# Mutational analysis of a minibinder against a DUF4351 protein

The target is a DUF4351 domain-containing protein from Gammaproteobacteria.

Target sequence: MGYMAIYKRESFAKGIEQGIERGIEQGIERGIDKGRAATLRKQLQLKFRDLNADVLARLDNASETELELWTERILFADSVEAVFEG

Starting binder: MLRVIARALRTYAQQIRNNEAILKRPDPTPADRREIYRLLRAAGRKHRRYAELYELVEEERRRREGGGASQ

A model of the two together, with the target as the first chain:
């Protein structure tokens, strides 16, 4: 009785520990993705004012890589087009 | 774990830099200034939380590994 309980407990604890870490990482990644697009939209509105529907659609459909690139470009861009095209 | 937290830190640091640059433009309205400060506070809170989390995870990693190290 004790030996099997000890073995199962150690294997179960390892599985939980790995699952918790993966869950935390996925939660952090999802949190970044959700906030990044919304923040970029606000920054674009503050810097360039009116955003047309095409711009808003691009933001809604952007990949992580696109959001990261555009967030870096907004600092020096003179127009919304420069953010998207470079 | 540390890699994902570091990515969060870089993300919120970049958001802070962008908002600071927008705030420095010559003519934000009072309403725009309030919104920029709101965004700065939100990003600052996130950055601080992830910085604290990074330290806690790094300390725990050290204890697990350093606890067996001899000097």
């Amino acid at each position: 009785m004790g030996y099997m309980a000890i073995y199962k407990r150690e294997s179960f604890a390892k599985g939980i520990e790995q699952g918790i870490e993966r869950g935390i990482e996925q939660g952090i990644e999802r949190g970044i993705d959700k906030g990044r697009a919304a923040t970029l939209r606000k920054q674009l509105q503050l810097k360039f004012r009116d955003l047309n529907a095409d711009v808003l659609a691009r933001l809604d459909n952007a990949s992580e890589t696109e959001l990261e690139l555009w967030t870096e470009r907004i600092l020096f861009a003179d127009s919304v087009e420069a953010v998207f095209e470079g | 774990m540390l890699r994902v937290i570091a990515r969060a830190l870089r993300t919120y640091a970049q958001q802070i830099r962008n908002n600071e640059a927008i705030l420095k433009r010559p003519d934000p309205t009072p309403a725009d200034r309030r919104e920029i400060y709101r965004l700065l506070r939100a990003a600052g809170r996130k950055h601080r939380r992830y910085a604290e989390l990074y330290e806690l995870v790094e300390e725990e990693r050290r204890r697990r590994e350093g606890g067996g190290a001899s000097q």

All structures and outcomes below are computed predictions, and none has been confirmed by experiment.

## Mutant 1

A8->W and Y50->E replace binder residues that rest against target I32 and I28, respectively. Compared with the starting design, the first incumbent, the mutant is at a large disadvantage in predicted binding. No reliable pose emerges. Tryptophan may crowd I32, or glutamate may put charge against nonpolar I28.

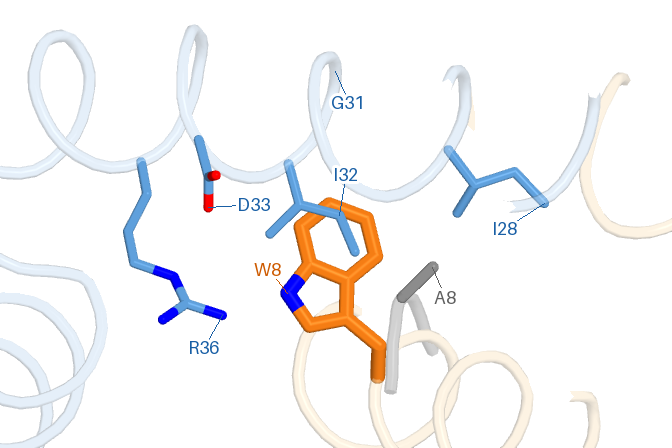
A8->W overlaid on the incumbent's pose near target I32 and R36, with the old side chain gray, the new one orange and target residues blue. Each close-up shows one of several predicted models, with close polar atoms joined by dashes; only those that persist from model to model count as bonds in the text.

## Mutant 2

Q15->S and N18->S shorten two first-helix residues that hydrogen-bond to target Q43, while L53->W enlarges one that grazes target I28. The mutant is predicted to bind about as well as the incumbent. S18 still bonds to Q43, and W53 meets target I24 and I28, perhaps offsetting the packing lost with the serines.

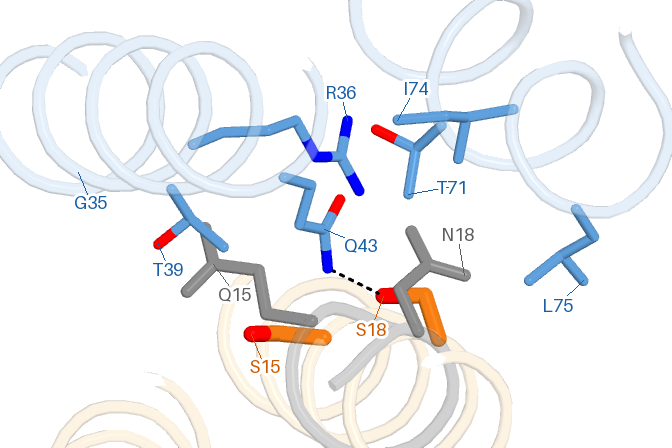
N18->S and Q15->S beside target T39, Q43 and T71.

## Mutant 3

I22->V and I36->E alter two contacts with target L46, and L53->N changes a marginal one with target I28. When they enter the incumbent, predicted binding declines sharply. The binder cannot be placed with confidence; a carboxylate against nonpolar L46 is one plausible cause.

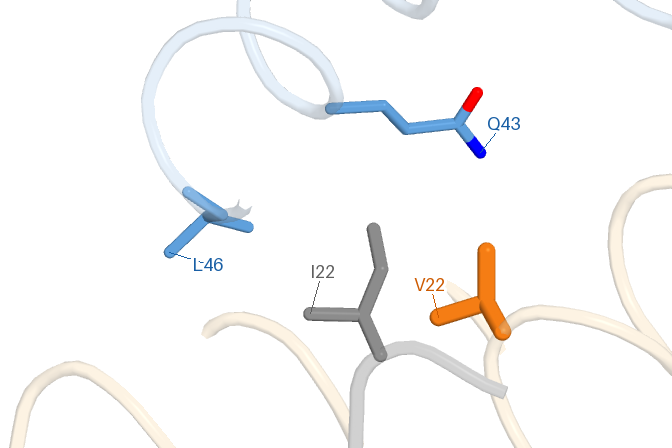
I22->V overlaid on the incumbent's pose near target Q43 and L46.

## Mutant 4

Y50->V removes a ring from target I28, and R64->F removes a salt bridge to target E17. The pair is classed as lowering predicted affinity. With the pose uncertain, either loss along the binder's second helix could be responsible.

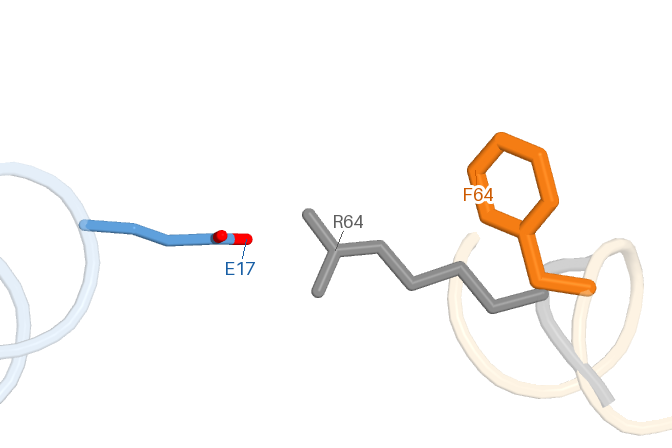
R64->F overlaid on the incumbent's pose near target E17.

## Mutant 5

A21->M extends a first-helix residue that only brushes target L75. Against the incumbent, predicted binding is roughly tied. Methionine does reach L75, but this extra contact apparently adds little, and A21 stays.

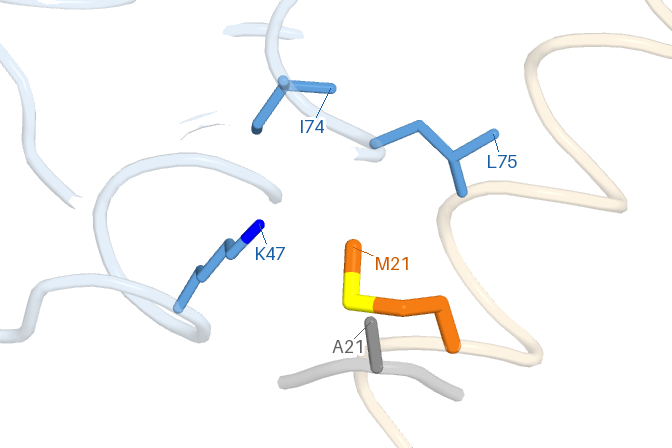
A21->M beside target K47, I74 and L75.

## Mutant 6

A8->R changes the alanine on target I32, while D32->G removes a side chain that lies against target L46 and pairs with target R49. This mutant is modelled as a much weaker binder than the incumbent, with no dependable pose. Position 8 may lack room for arginine, as for tryptophan, although glycine also sacrifices a salt bridge and could loosen the second helix.

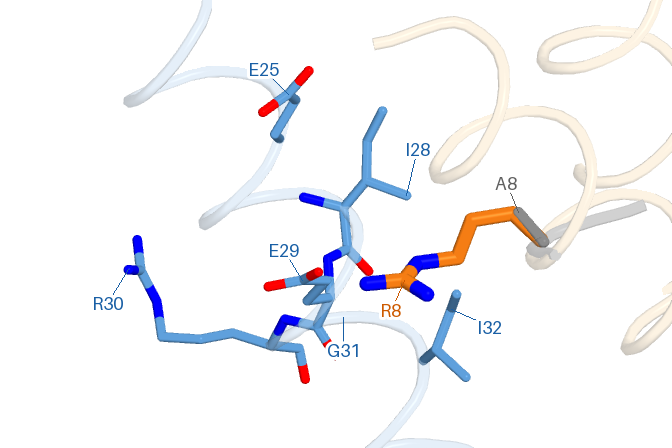
A8->R overlaid on the incumbent's pose near target I28 and I32.

## Mutant 7

Y12->F and R17->Q affect peripheral residues, the first skimming target G31 and I32, the second target L75. With both introduced, computed binding holds about steady, and the incumbent stays. F12 has no lasting contact, Q17 settles on L75, and binder N18 loses its hydrogen bond to target Q43. Small gains and losses may cancel.

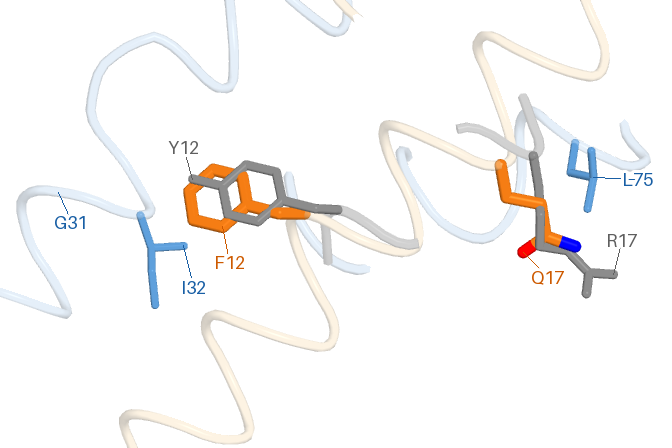
R17->Q and Y12->F with target G31, I32 and L75.

## Mutant 8

Q15->W replaces a residue contacting target T39 and Q43, and I36->W replaces one on target L46. The mutant is predicted to be affinity-lowering. Its placement is unresolved, but either indole may be too bulky for its site.

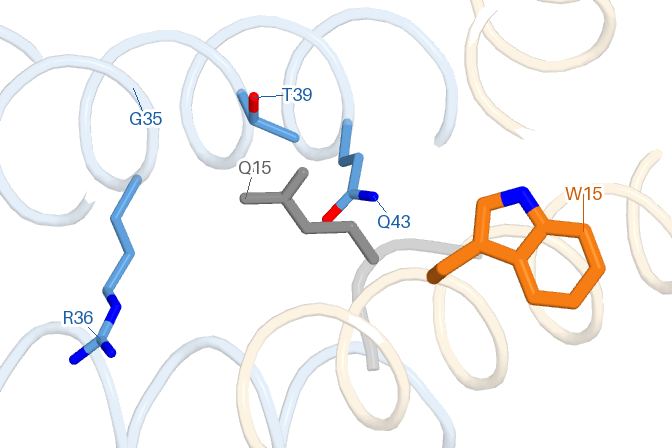
Q15->W overlaid on the incumbent's pose near target T39 and Q43.

## Mutant 9

R25->F removes a loop charge close to the like-charged target K47; I36->R and Y50->D replace the residues on target L46 and I28. In predicted binding, the advantage goes to the incumbent. The mutant has no trustworthy pose, and charges facing two nonpolar patches may outweigh any relief of repulsion.

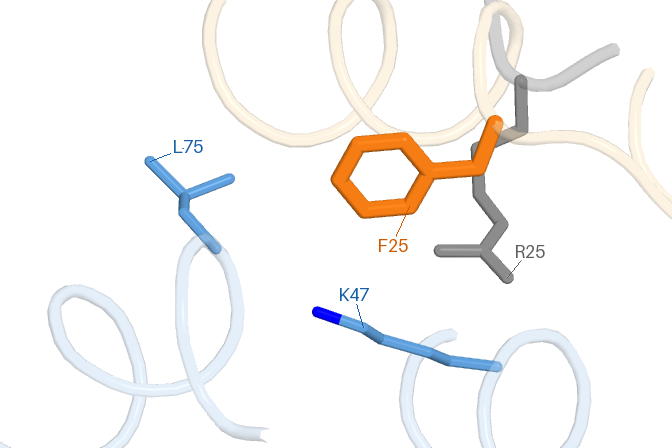
R25->F with target K47 and L75.

## Mutant 10

N18->F replaces an asparagine hydrogen-bonded to target Q43 and the T71 backbone. E35->L removes a salt bridge to target K42, and Y50->F drops the hydroxyl from the ring on target I28. The mutant is predicted to be a much stronger binder and becomes the incumbent.

F18 lies against target Q43, L46, K47, I74 and L75. L35 has no stable contact here, F50 stays on I28, and binder Q15 and N19 lose their hydrogen bonds to Q43. The likeliest explanation is that F18 fills a largely nonpolar site between target helices, although its contribution is not isolated.

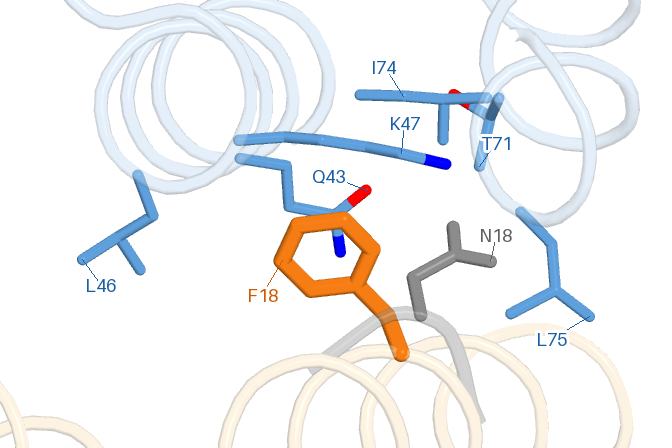
N18->F among target Q43, L46, K47, I74 and L75.

## Mutant 11

V4->N alters a contact with target E25, I28 and E29, while Q14->N shortens a residue now hydrogen-bonded to target Q43 and the T71 backbone. When both are introduced, modelled binding declines. The pose shifts, both asparagines make only faint contact, and binder F18 leaves target L46. Lost nonpolar packing at position 4 or shorter reach at 14 could explain this.

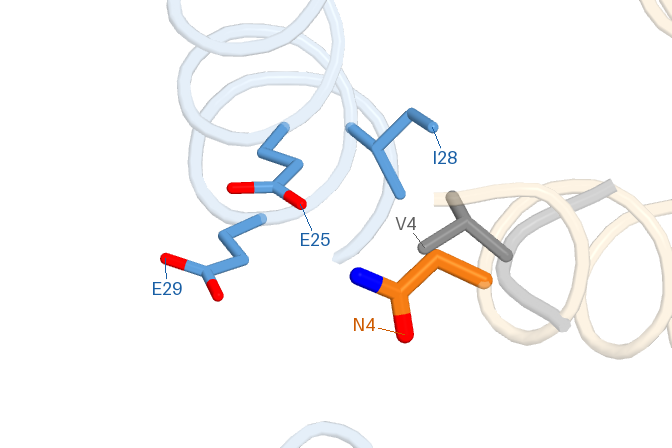
V4->N beside target E25, I28 and E29.

## Mutant 12

R17->E, I36->N and F50->D change residues resting on target L75, L46 and I28, respectively. The combination is rated as strongly lowering predicted affinity. No convincing pose remains, plausibly because three hydrophobic target residues would now face acidic or polar groups.

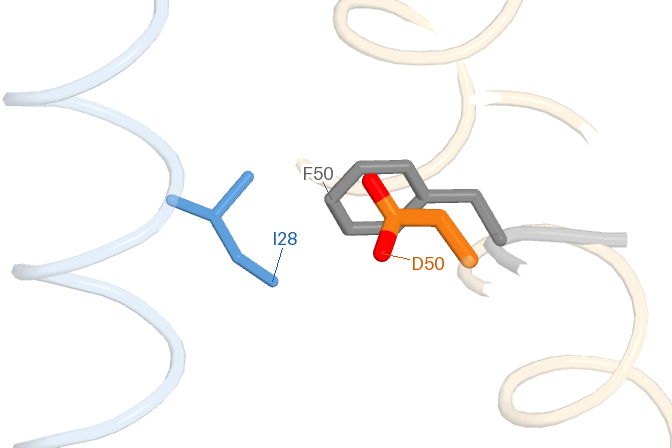
F50->D overlaid on the incumbent's pose near target I28.

## Mutant 13

M1->N replaces the terminal residue on target E21, I24 and E25, and R17->I replaces the arginine on target L75. Predicted binding heavily favors the incumbent. The mutant's contacts cannot be assigned, so the cause is unclear, though branched isoleucine may substitute poorly for a long, flexible arginine.

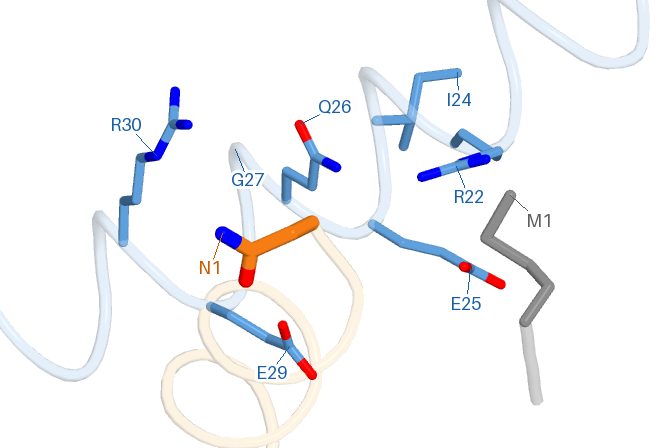
M1->N overlaid on the incumbent's pose near target I24 and E25.

## Mutant 14

L39->K and L53->W replace second-helix leucines that lightly touch target L46 and I28, respectively. In predicted binding, the mutant is essentially no different from the incumbent, which is retained. K39 approaches the like charge of target K42, and W53 again covers target I24 and I28. The effects may cancel, or both may be small.

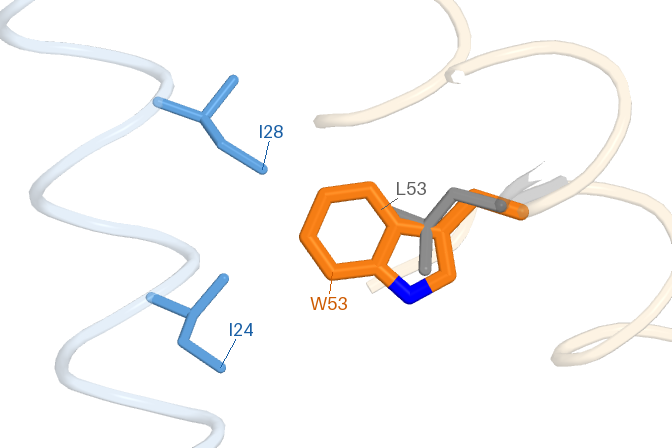
L53->W beside target I24 and I28.

## Mutant 15

Q14->Y replaces the glutamine bonded to target Q43 and T71, and N19->L changes a residue just reaching target L46. On their introduction, predicted binding improves, and both are carried forward. Y14 lies on target E72 and L75, whereas L19 remains marginal. Elsewhere, binder R7 switches its salt bridge from target D33 to E29. Aromatic packing at position 14 seems to outweigh the lost hydrogen bonds, though leucine could also help by stabilizing the helix.

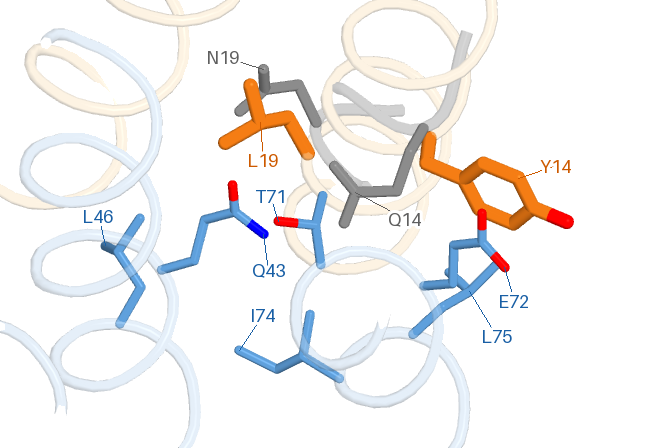
Q14->Y and N19->L with target Q43, L46, E72 and L75.

## Mutant 16

Q15->A trims a contact with target T39, A21->S changes a residue near target L75, and D32->F replaces the aspartate on target L46 and R49. The mutant is classed as having much lower computed affinity, and its pose is indeterminate. As in mutant 6, losing the R49 salt bridge is a plausible but unisolated cause.

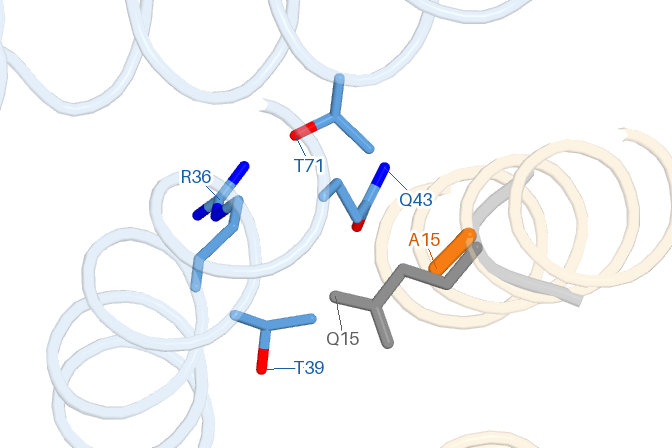
Q15->A overlaid on the incumbent's pose near target T39 and Q43.

## Mutant 17

M1->S shrinks the terminal residue, which lies across target E21, I24 and E25 and makes a backbone hydrogen bond to E25. The predicted binding advantage goes to the mutant, which becomes the incumbent. S1 scarcely reaches E21 and E25, and binder R7 loses its bridge to target E29, so the contacts do not explain the gain. Methionine appears dispensable, which casts suspicion on R17->I in mutant 13, although asparagine need not behave like serine.

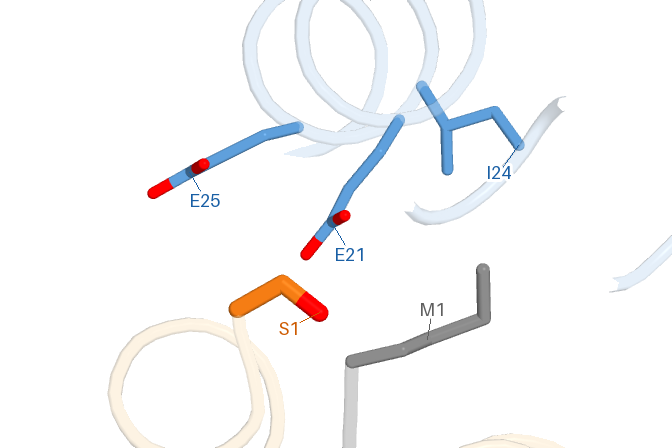
M1->S beside target E21, I24 and E25.

## Final design and target preferences

Mutant 17 is the best design overall, with predicted binding far better than that of the start and a confidently modelled interface. It carries M1->S, Q14->Y, N18->F, N19->L, E35->L and Y50->F.

Final binder: SLRVIARALRTYAYQIRFLEAILKRPDPTPADRRLIYRLLRAAGRKHRRFAELYELVEEERRRREGGGASQ

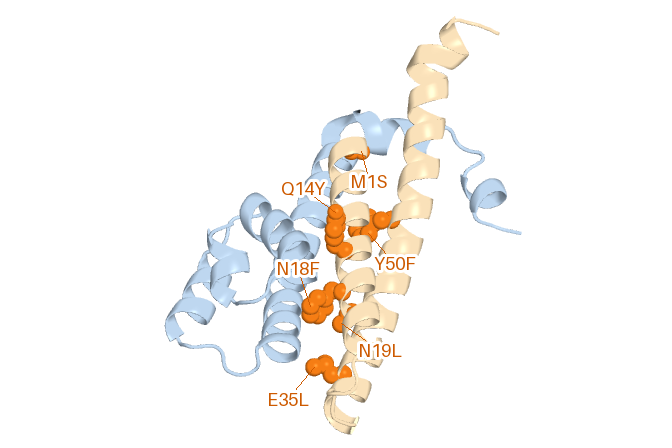
The final complex, with the target pale blue, the binder pale orange and side chains that differ from the start as orange spheres.

The predictions favor aromatic residues at binder positions 14 and 18, facing the target surface around Q43, K47, E72, I74 and L75, with binder R17 alongside. They also favor nonpolar side chains at two other patches: binder V4 and F50 on target I28, and binder L35, I36 and L39 around target K42 and L46. Complementary charges complete the interface, with binder D32 pairing with target R49, R64 with target E17, R7 with target E64 and E68, and R10 with target E72. At position 1, serine is preferred to methionine.

The predictions disfavor mutants with bulk at binder position 8, polar or oversized residues at 36, no ring at 50, or no aspartate at 32, although each of these was tested only alongside other mutations. Extra packing from binder M21 or W53 brings no clear predicted benefit.